# Nanobody variants against a Streptomyces tautomerase-domain protein

The target is a 4-oxalocrotonate tautomerase domain-containing protein from Streptomyces.

Target sequence: MPHFTVHISEAALDETAEEGLIRRLADAVGSVYGKQFSRLVAVDLIGIPQRRRGIGGKPTDHLAPNITLSLREAAYRHPDVPNAPARLITAITDAVADVLGEQTREQVTVGLLSVPEGRSGTGGRVA

The site combines helical residues (Y33, Q36, F37, R39, A74, A75), strand residues (L71, R72) and loop residues, including M1, P2, L40, H78 and R125. The binder is a nanobody (VHH), numbered sequentially rather than by an antibody scheme.

Starting binder: EVQLVESGGGLVQAGGSLRLSCVASGISIRNDIMAWYRQPPGNERDWVATIHGTITLYADSVKGRFTVSRDNAKNTLYLQMNSLEPEDTATYYCWDFDHGIWGQGTLVTVSS

Backbone model:
């Protein structure tokens, strides 16, 4: 299951940004794997209040968006979807820049996490 | 060996029904994103239906006529195809997104 965790300044989240991020991040996955995949993407937006991110041992007021996508490892190596990791990083970055403004592009970080076989579960059962 | 094997294809008259099966071995398909695709003769592979948990999605061309389902005890994906039309003629493939594998395909021919 494609799942996004978005860590972003609480101040950057308003109704427009929330709706835009949810829609555009789902569409980013769909642009790589097929349009139907947009409807299967979960997005969690986590606003970080002022002083709740630290860098170098100090609280900071400036929070570049940090985007994490979780997929099963095989999705990143899918033979019918060439260069999926690079395409995802580009599409996710574009989605964020389109919603939050082009000035954010160079500061957006994207992490692609892999869920190994046997390390995902639903209802207390390994999936 | 990890594989998906489709079966249930054949020749059927327009208006008829078929049920396709896709049996998985070497992997569990419980909670995977599973899909059916089809490749009409001389054309590219088209998406037909997707299932994940209780969510089912259909291409507009098959909505209301086809039903995708899964039997986790049998590790099997199904496609119930009703009200078949000549345009449904294709080789049908099952696909496991989470494991990145395709089946070999089963041919469905719908005669007018």
């Amino acid at each position: 299951m494609p799942h996004f965790t978005v860590h972003i300044s609480e101040a950057a989240l308003d109704e427009t940004a929330e709706e835009g991020l949810i829609r555009r991040l789902a569409d980013a996955v769909g642009s790589v794997y097929g349009k139907q995949f947009s409807r299967l993407v979960a997005v969690d937006l986590i606003g970080i209040p002022q002083r709740r991110r630290g860098i170098g041992g100090k609280p900071t007021d400036h929070l570049a968006p940090n985007i994490t996508l979780s997929l099963r490892e095989a999705a990143y190596r899918h033979p019918d979807v060439p260069n999926a990791p690079a395409r995802l990083i580009t599409a996710i970055t574009d989605a964020v820049a389109d919603v939050l403004g082009e000035q954010t592009r160079e500061q957006v970080t994207v992490g692609l996490l892999s869920v190994p076989e046997g390390r995902s579960g639903t209802g207390g059962r390994v999936a | 060996e990890v594989q998906l094997v489709e079966s249930g294809g054949g020749l059927v008259q327009a208006g008829g029904s078929l049920r396709l099966s896709c049996v998985a071995s070497g992997i569990s398909i419980r909670n995977d994103i599973m899909a059916w695709y089809r490749q009409p003769p001389g054309n590219e592979r088209d998406w037909v239906a997707t299932i994940h948990g209780t969510i089912t999605l259909y291409a507009d061309s098959v909505k209301g006529r086809f039903t995708v389902s899964r039997d986790n005890a049998k590790n099997t994906l199904y496609l119930q195809m009703n009200s078949l039309e000549p345009e449904d003629t294709a080789t049908y493939y099952c696909w496991d997104f989470d494991h990145g594998i395709w089946g070999q395909g089963t041919l469905v021919t719908v005669s007018s």

All structures and binding outcomes here are computational estimates, and none has been measured. Each variant is compared with the baseline, the best design up to that point. Residues belong to the binder unless marked as the target's.

## R30->K and G100->L

R30->K in CDR1 with G100->L in CDR3 ranks far worse. Lysine retains the positive charge that R30 holds near target R125, while leucine adds bulk where glycine only grazes target A74, H78 and P79. Crowding is possible, but the variant cannot be placed reliably.

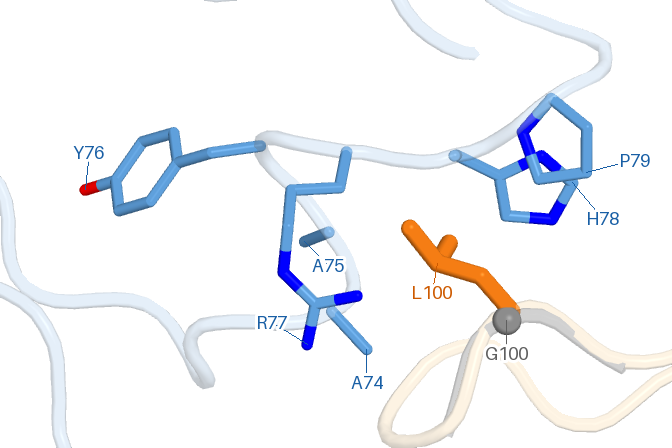
G100->L near target A74, H78 and P79, with the variant laid onto the earlier pose (old side chain gray, new orange, target blue). In every panel, a dashed line is a polar contact in that particular model; the text follows the consensus of the predictions, so the two can differ.

## L57->I and F97->G

Combining L57->I in CDR2 with F97->G in CDR3 is predicted to impair binding severely. L57 rests against target R39 and L40, and F97 against target Y33, F37 and A75. Glycine removes the ring from that hydrophobic patch, a plausible cost, although the new pose is uncertain.

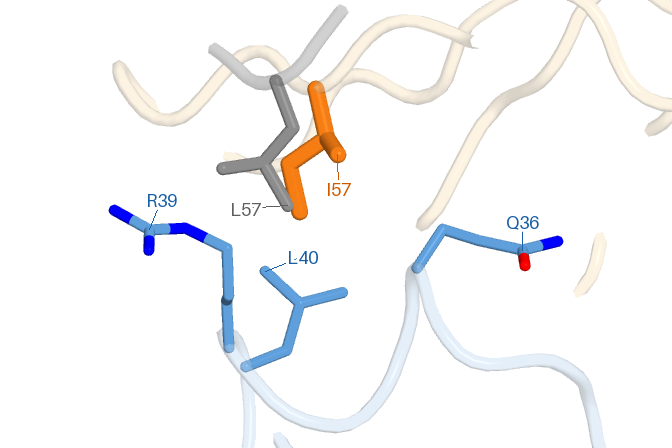
L57->I beside target Q36, R39 and L40.

## F97->Y and G100->F

The variant carrying F97->Y and G100->F ranks worse. Tyrosine brings a hydroxyl to the largely nonpolar patch around target F37, and phenylalanine puts a ring where there was no side chain. Either could fit poorly, and no dependable pose distinguishes them.

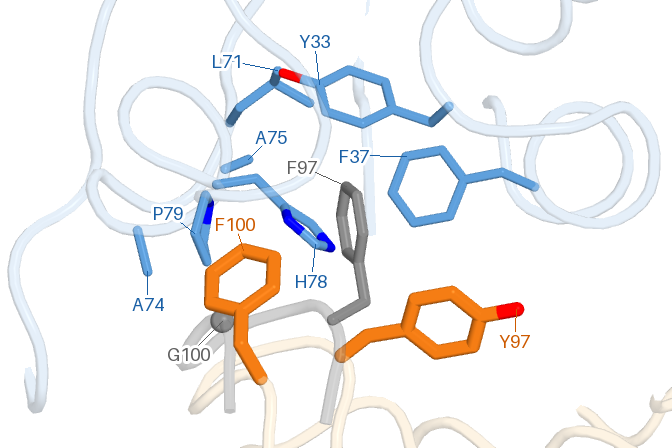
F97->Y and G100->F with target Y33, F37, A74 and H78.

## L57->I and D98->S

L57->I with the CDR3 replacement D98->S is predicted to destabilize the complex strongly. Neutral serine cannot reproduce the salt bridge from D98 to target R72. The pose is again unresolved, and because L57->I has a partner both times, its own effect is unknown.

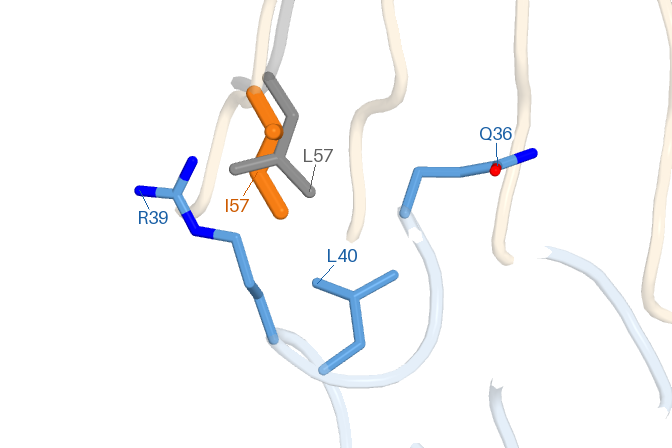
L57->I near target R39 and L40.

## D32->E and D98->V

Together, D32->E in CDR1 and D98->V rank worse. Both aspartates form salt bridges with target R72. Glutamate keeps the charge on a longer chain and valine removes it, so disturbed pairing is a reasonable inference, though the model gives no trustworthy arrangement.

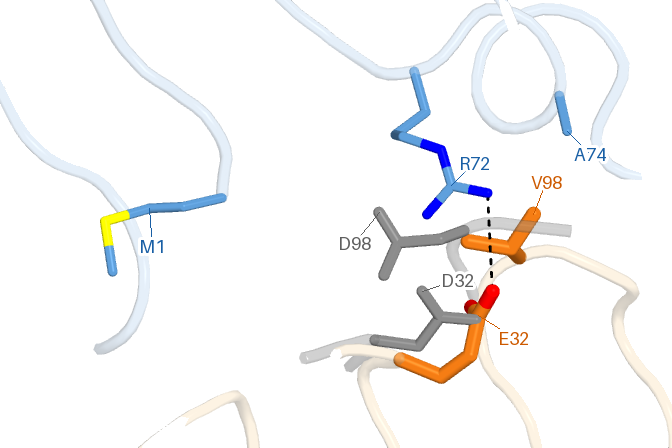
D32->E and D98->V around target R72.

## N31->D and M34->V

N31->D and M34->V, both in CDR1, are predicted to improve binding. N31 lies against target A127; D31 also meets target T122 and forms a salt bridge with target R125. R30 now leans on that arginine too, while I33 loses target P2 and H99 has less contact with target E117.

Position 34 makes no consistent contact in either form. The new charge pair is therefore the likelier explanation, though it is not isolated. Both replacements enter the baseline.

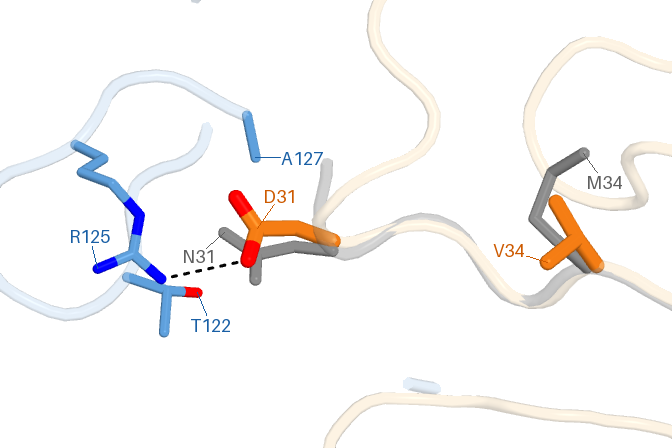
N31->D and M34->V, with target T122, R125 and A127.

## D31->E and F97->W

Introducing D31->E and F97->W gives a variant that ranks worse. E31 still touches target T122 and A127 but loses the salt bridge to target R125, suggesting that side-chain length matters as well as charge. W97 extends to target P2 and L71, yet the pair gains no net advantage from that reach.

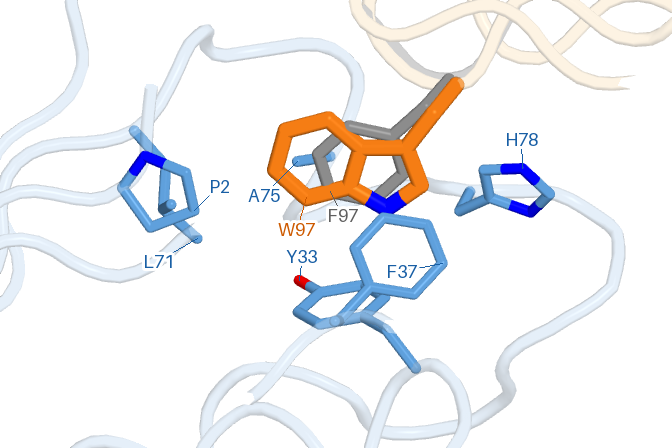
F97->W among target P2, Y33, F37, L71 and A75.

## I33->F and W95->H

A large destabilization is predicted for I33->F in CDR1 with W95->H in CDR3. F33 keeps target F37 and L40 and adds target M1. W95 lies against target F37 and H78 and hydrogen-bonds to the latter, whereas H95 merely brushes target H78 and D80. The smaller ring probably leaves this surface poorly covered.

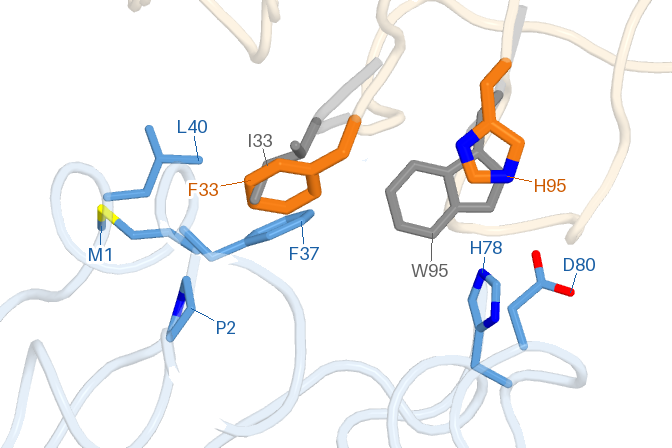
I33->F and W95->H with target M1, F37, L40 and H78.

## H52->Y and T56->L

The CDR2 pair H52->Y and T56->L ranks better. H52 touches target M1, and the larger tyrosine also reaches target L40, which may bury more nonpolar surface. Neither T56 nor L56 engages the target consistently, so contacts cannot reveal what position 56 contributes. Both replacements carry forward.

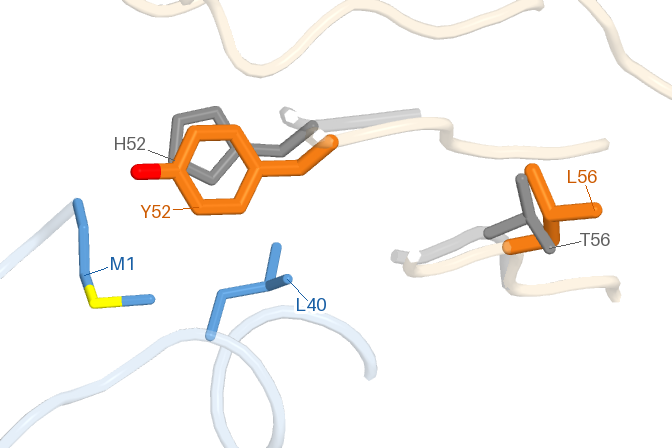
H52->Y and T56->L, with target M1 and L40.

## R30->D and W95->Q

R30->D with W95->Q is predicted to impair binding. An acid might seem a better neighbor for target R125, but D30 makes no lasting contact, and D31 loses its salt bridge to that arginine. Q95 hydrogen-bonds to target H78 but gives up tryptophan's packing with target F37 and H78, for which a polar link seems a poor substitute.

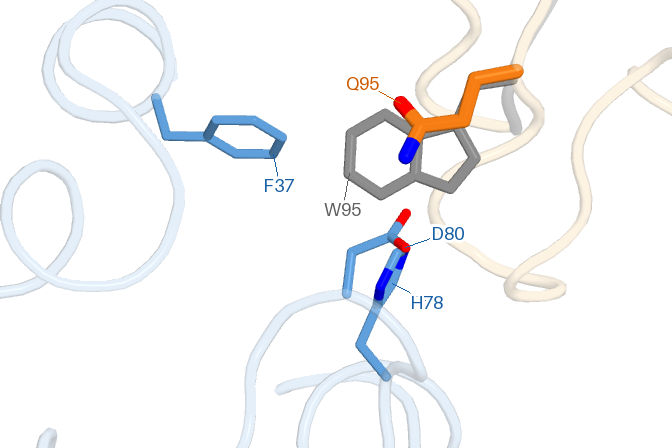
W95->Q near target F37, H78 and D80.

## D98->E and G100->Y

With D98->E and G100->Y, the design ranks far worse. E98 preserves the salt bridge to target R72. Y100 lies along target A74, R77, H78 and P79 and hydrogen-bonds to the target backbone at A74. However, W95 loses target H78 and H99 loses its hydrogen bond to target E117, so the added bulk may displace neighboring CDR3 residues.

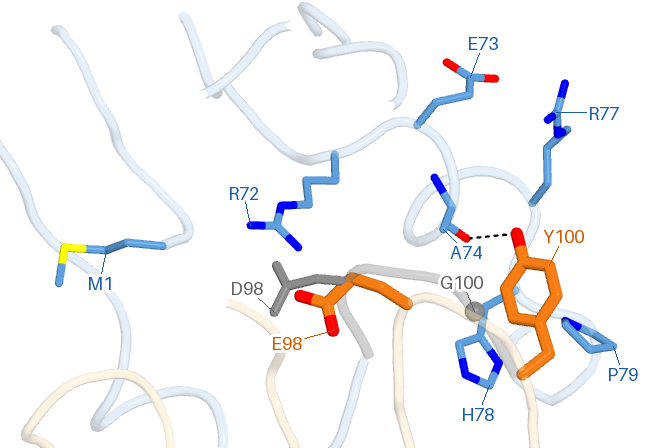
D98->E and G100->Y with target R72, A74, R77, H78 and P79.

## L57->P and D98->Y

L57->P plus D98->Y is predicted to destabilize the complex markedly. P57 retains target R39 and L40 but loses target Q36. Y98 touches target R72 and A74 but has no charge to pair with the arginine. The pose shifts, and the salt bridges from D32 to target R72 and from D31 to target R125 also disappear, probably adding to the cost.

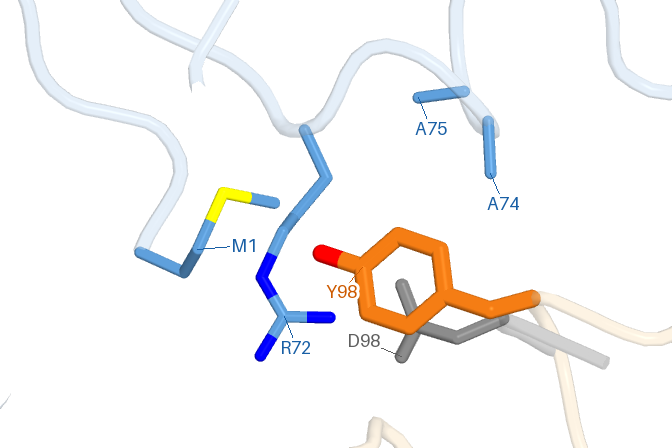
D98->Y near target R72 and A74, with the old binder laid onto the new pose.

## R30->V and L57->M

The combination of R30->V and L57->M ranks far worse. Valine removes the like charge beside target R125 but scarcely reaches that residue, while M57 keeps leucine's contacts with target Q36, R39 and L40. Arginine's long side chain may offer useful packing, though the contacts do not explain so large a drop.

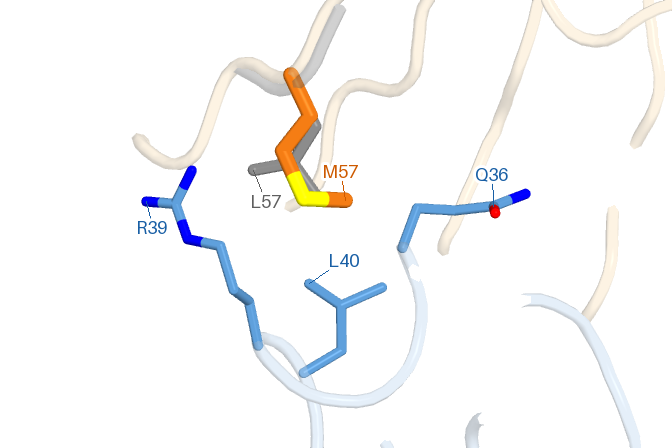
L57->M against target Q36, R39 and L40.

## W95->H and F97->W

Modelling predicts that W95->H with F97->W greatly impairs binding. H95 no longer holds target F37 or H78. W97 keeps the hydrophobic patch and adds packing and a backbone hydrogen bond with target H78, while H99 loses its bond to target E117. A larger ring at 97 apparently cannot make up for a smaller one at 95.

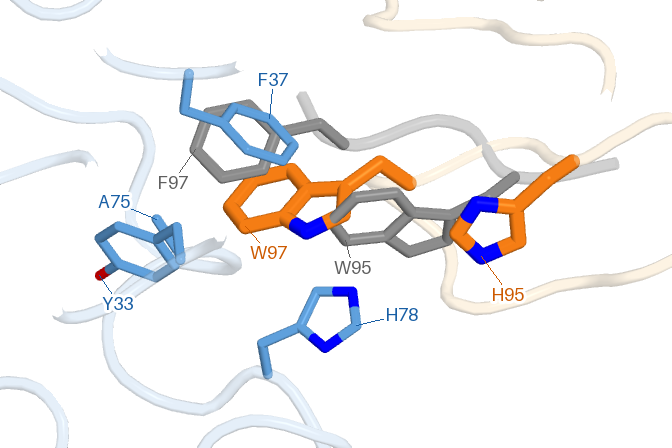
W95->H and F97->W with target Y33, F37, A75 and H78.

## I55->V and D96->R

I55->V in CDR2 and D96->R in CDR3 together rank far worse. The shorter valine nearly loses isoleucine's contact with target L40. D96 has no persistent target partner, but R96 puts a positive charge close to target R72. Both repulsion and reduced packing could contribute.

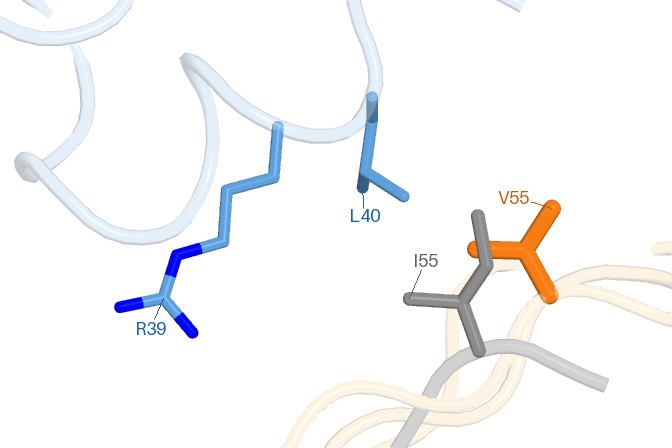
I55->V beside target R39 and L40.

## Y52->H and G100->A

Y52->H with G100->A is predicted to stabilize the complex. The restored histidine keeps target M1 and gives up target L40, so tyrosine's extra reach appears dispensable. Alanine's methyl group settles against target A74 and H78, which glycine only skims, and F97 gains contact with target H78.

A methyl may fill this space without the crowding suspected for larger residues, although the two replacements are not separated. Both join the baseline.

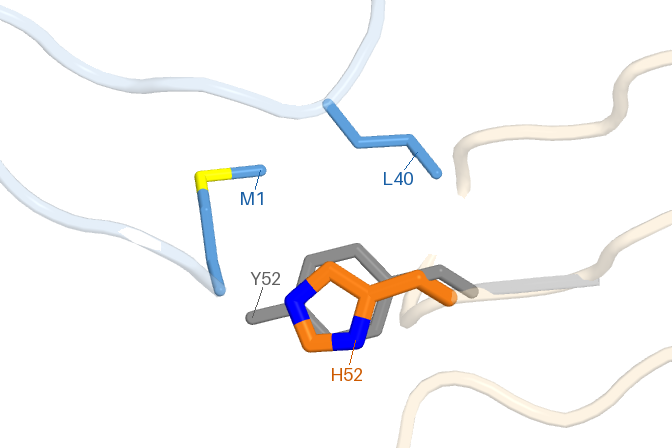
Y52->H near target M1 and L40.

## F97->L and A100->P

Pairing F97->L with A100->P ranks far worse. In the baseline, F97 spans target P2, Y33, F37, L71, A75 and H78. Leucine offers less surface, and proline could constrain the loop beside target A74 and H78. Both explanations are tentative because the binder's placement is uncertain.

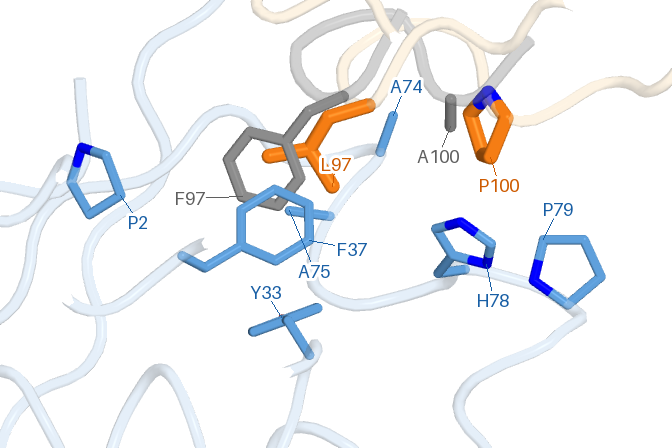
F97->L and A100->P with target Y33, F37, A74, A75 and H78.

## L57->Q and F97->L

L57->Q with F97->L is predicted to impair binding sharply. Glutamine brings a polar amide to the contact with target R39 and L40, and position 97 again loses its ring. No reliable pose emerges. The shared outcome of the F97->L variants hints that hydrophobicity alone is insufficient there.

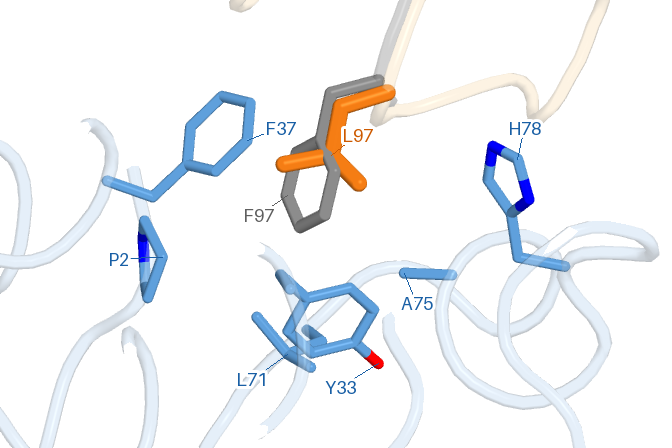
F97->L among target P2, Y33, F37, L71, A75 and H78.

## D32->P and W95->S

A variant with D32->P and W95->S ranks worse. Proline gives up the salt bridge to target R72, and serine leaves target F37 and H78 without a stable contact from position 95. F97 also loses its backbone hydrogen bond to target H78. The loss of both charge pairing and aromatic packing probably explains the decline.

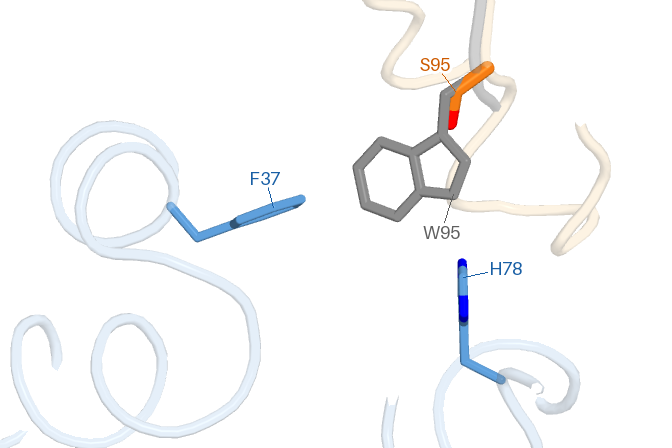
W95->S near target F37 and H78.

## Final design

The best design comes from the Y52->H and G100->A variant. It ranks far better than the start and has a confidently predicted interface. Its net replacements are N31->D, M34->V, T56->L and G100->A.

Final binder: EVQLVESGGGLVQAGGSLRLSCVASGISIRDDIVAWYRQPPGNERDWVATIHGTILLYADSVKGRFTVSRDNAKNTLYLQMNSLEPEDTATYYCWDFDHAIWGQGTLVTVSS

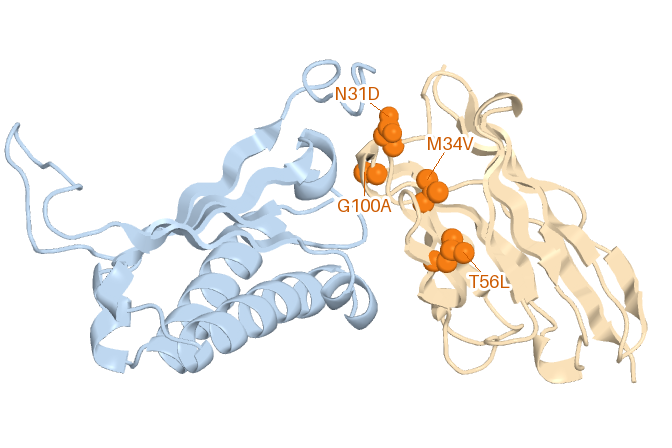
The whole final complex, with the target pale blue, the binder pale orange and side chains that differ from the start as orange spheres.

## What the predictions favor at this site

Since every variant changes two positions, these preferences are inferences. The predictions favor an aromatic core, with W95 against target F37 and H78 and F97 in the patch around target Y33, F37 and A75. Aliphatic I33, I55 and L57 cover target L40, while H52 meets target M1. Position 100 appears to suit a small side chain, with alanine against target A74 and H78.

Around this core, the models favor short acids: D32 and D98 for target R72, and D31 for target R125, alongside the long side chain of R30. Other polar contacts in the final design are never varied: framework Y37 and W102 hydrogen-bond to target Q36 and D80, respectively, and H99 to target E117.

The predictions argue against shrinking the rings at 95 or 97, placing bulky residues or proline at 100, removing or lengthening the aspartates, and adding positive charge near target R72.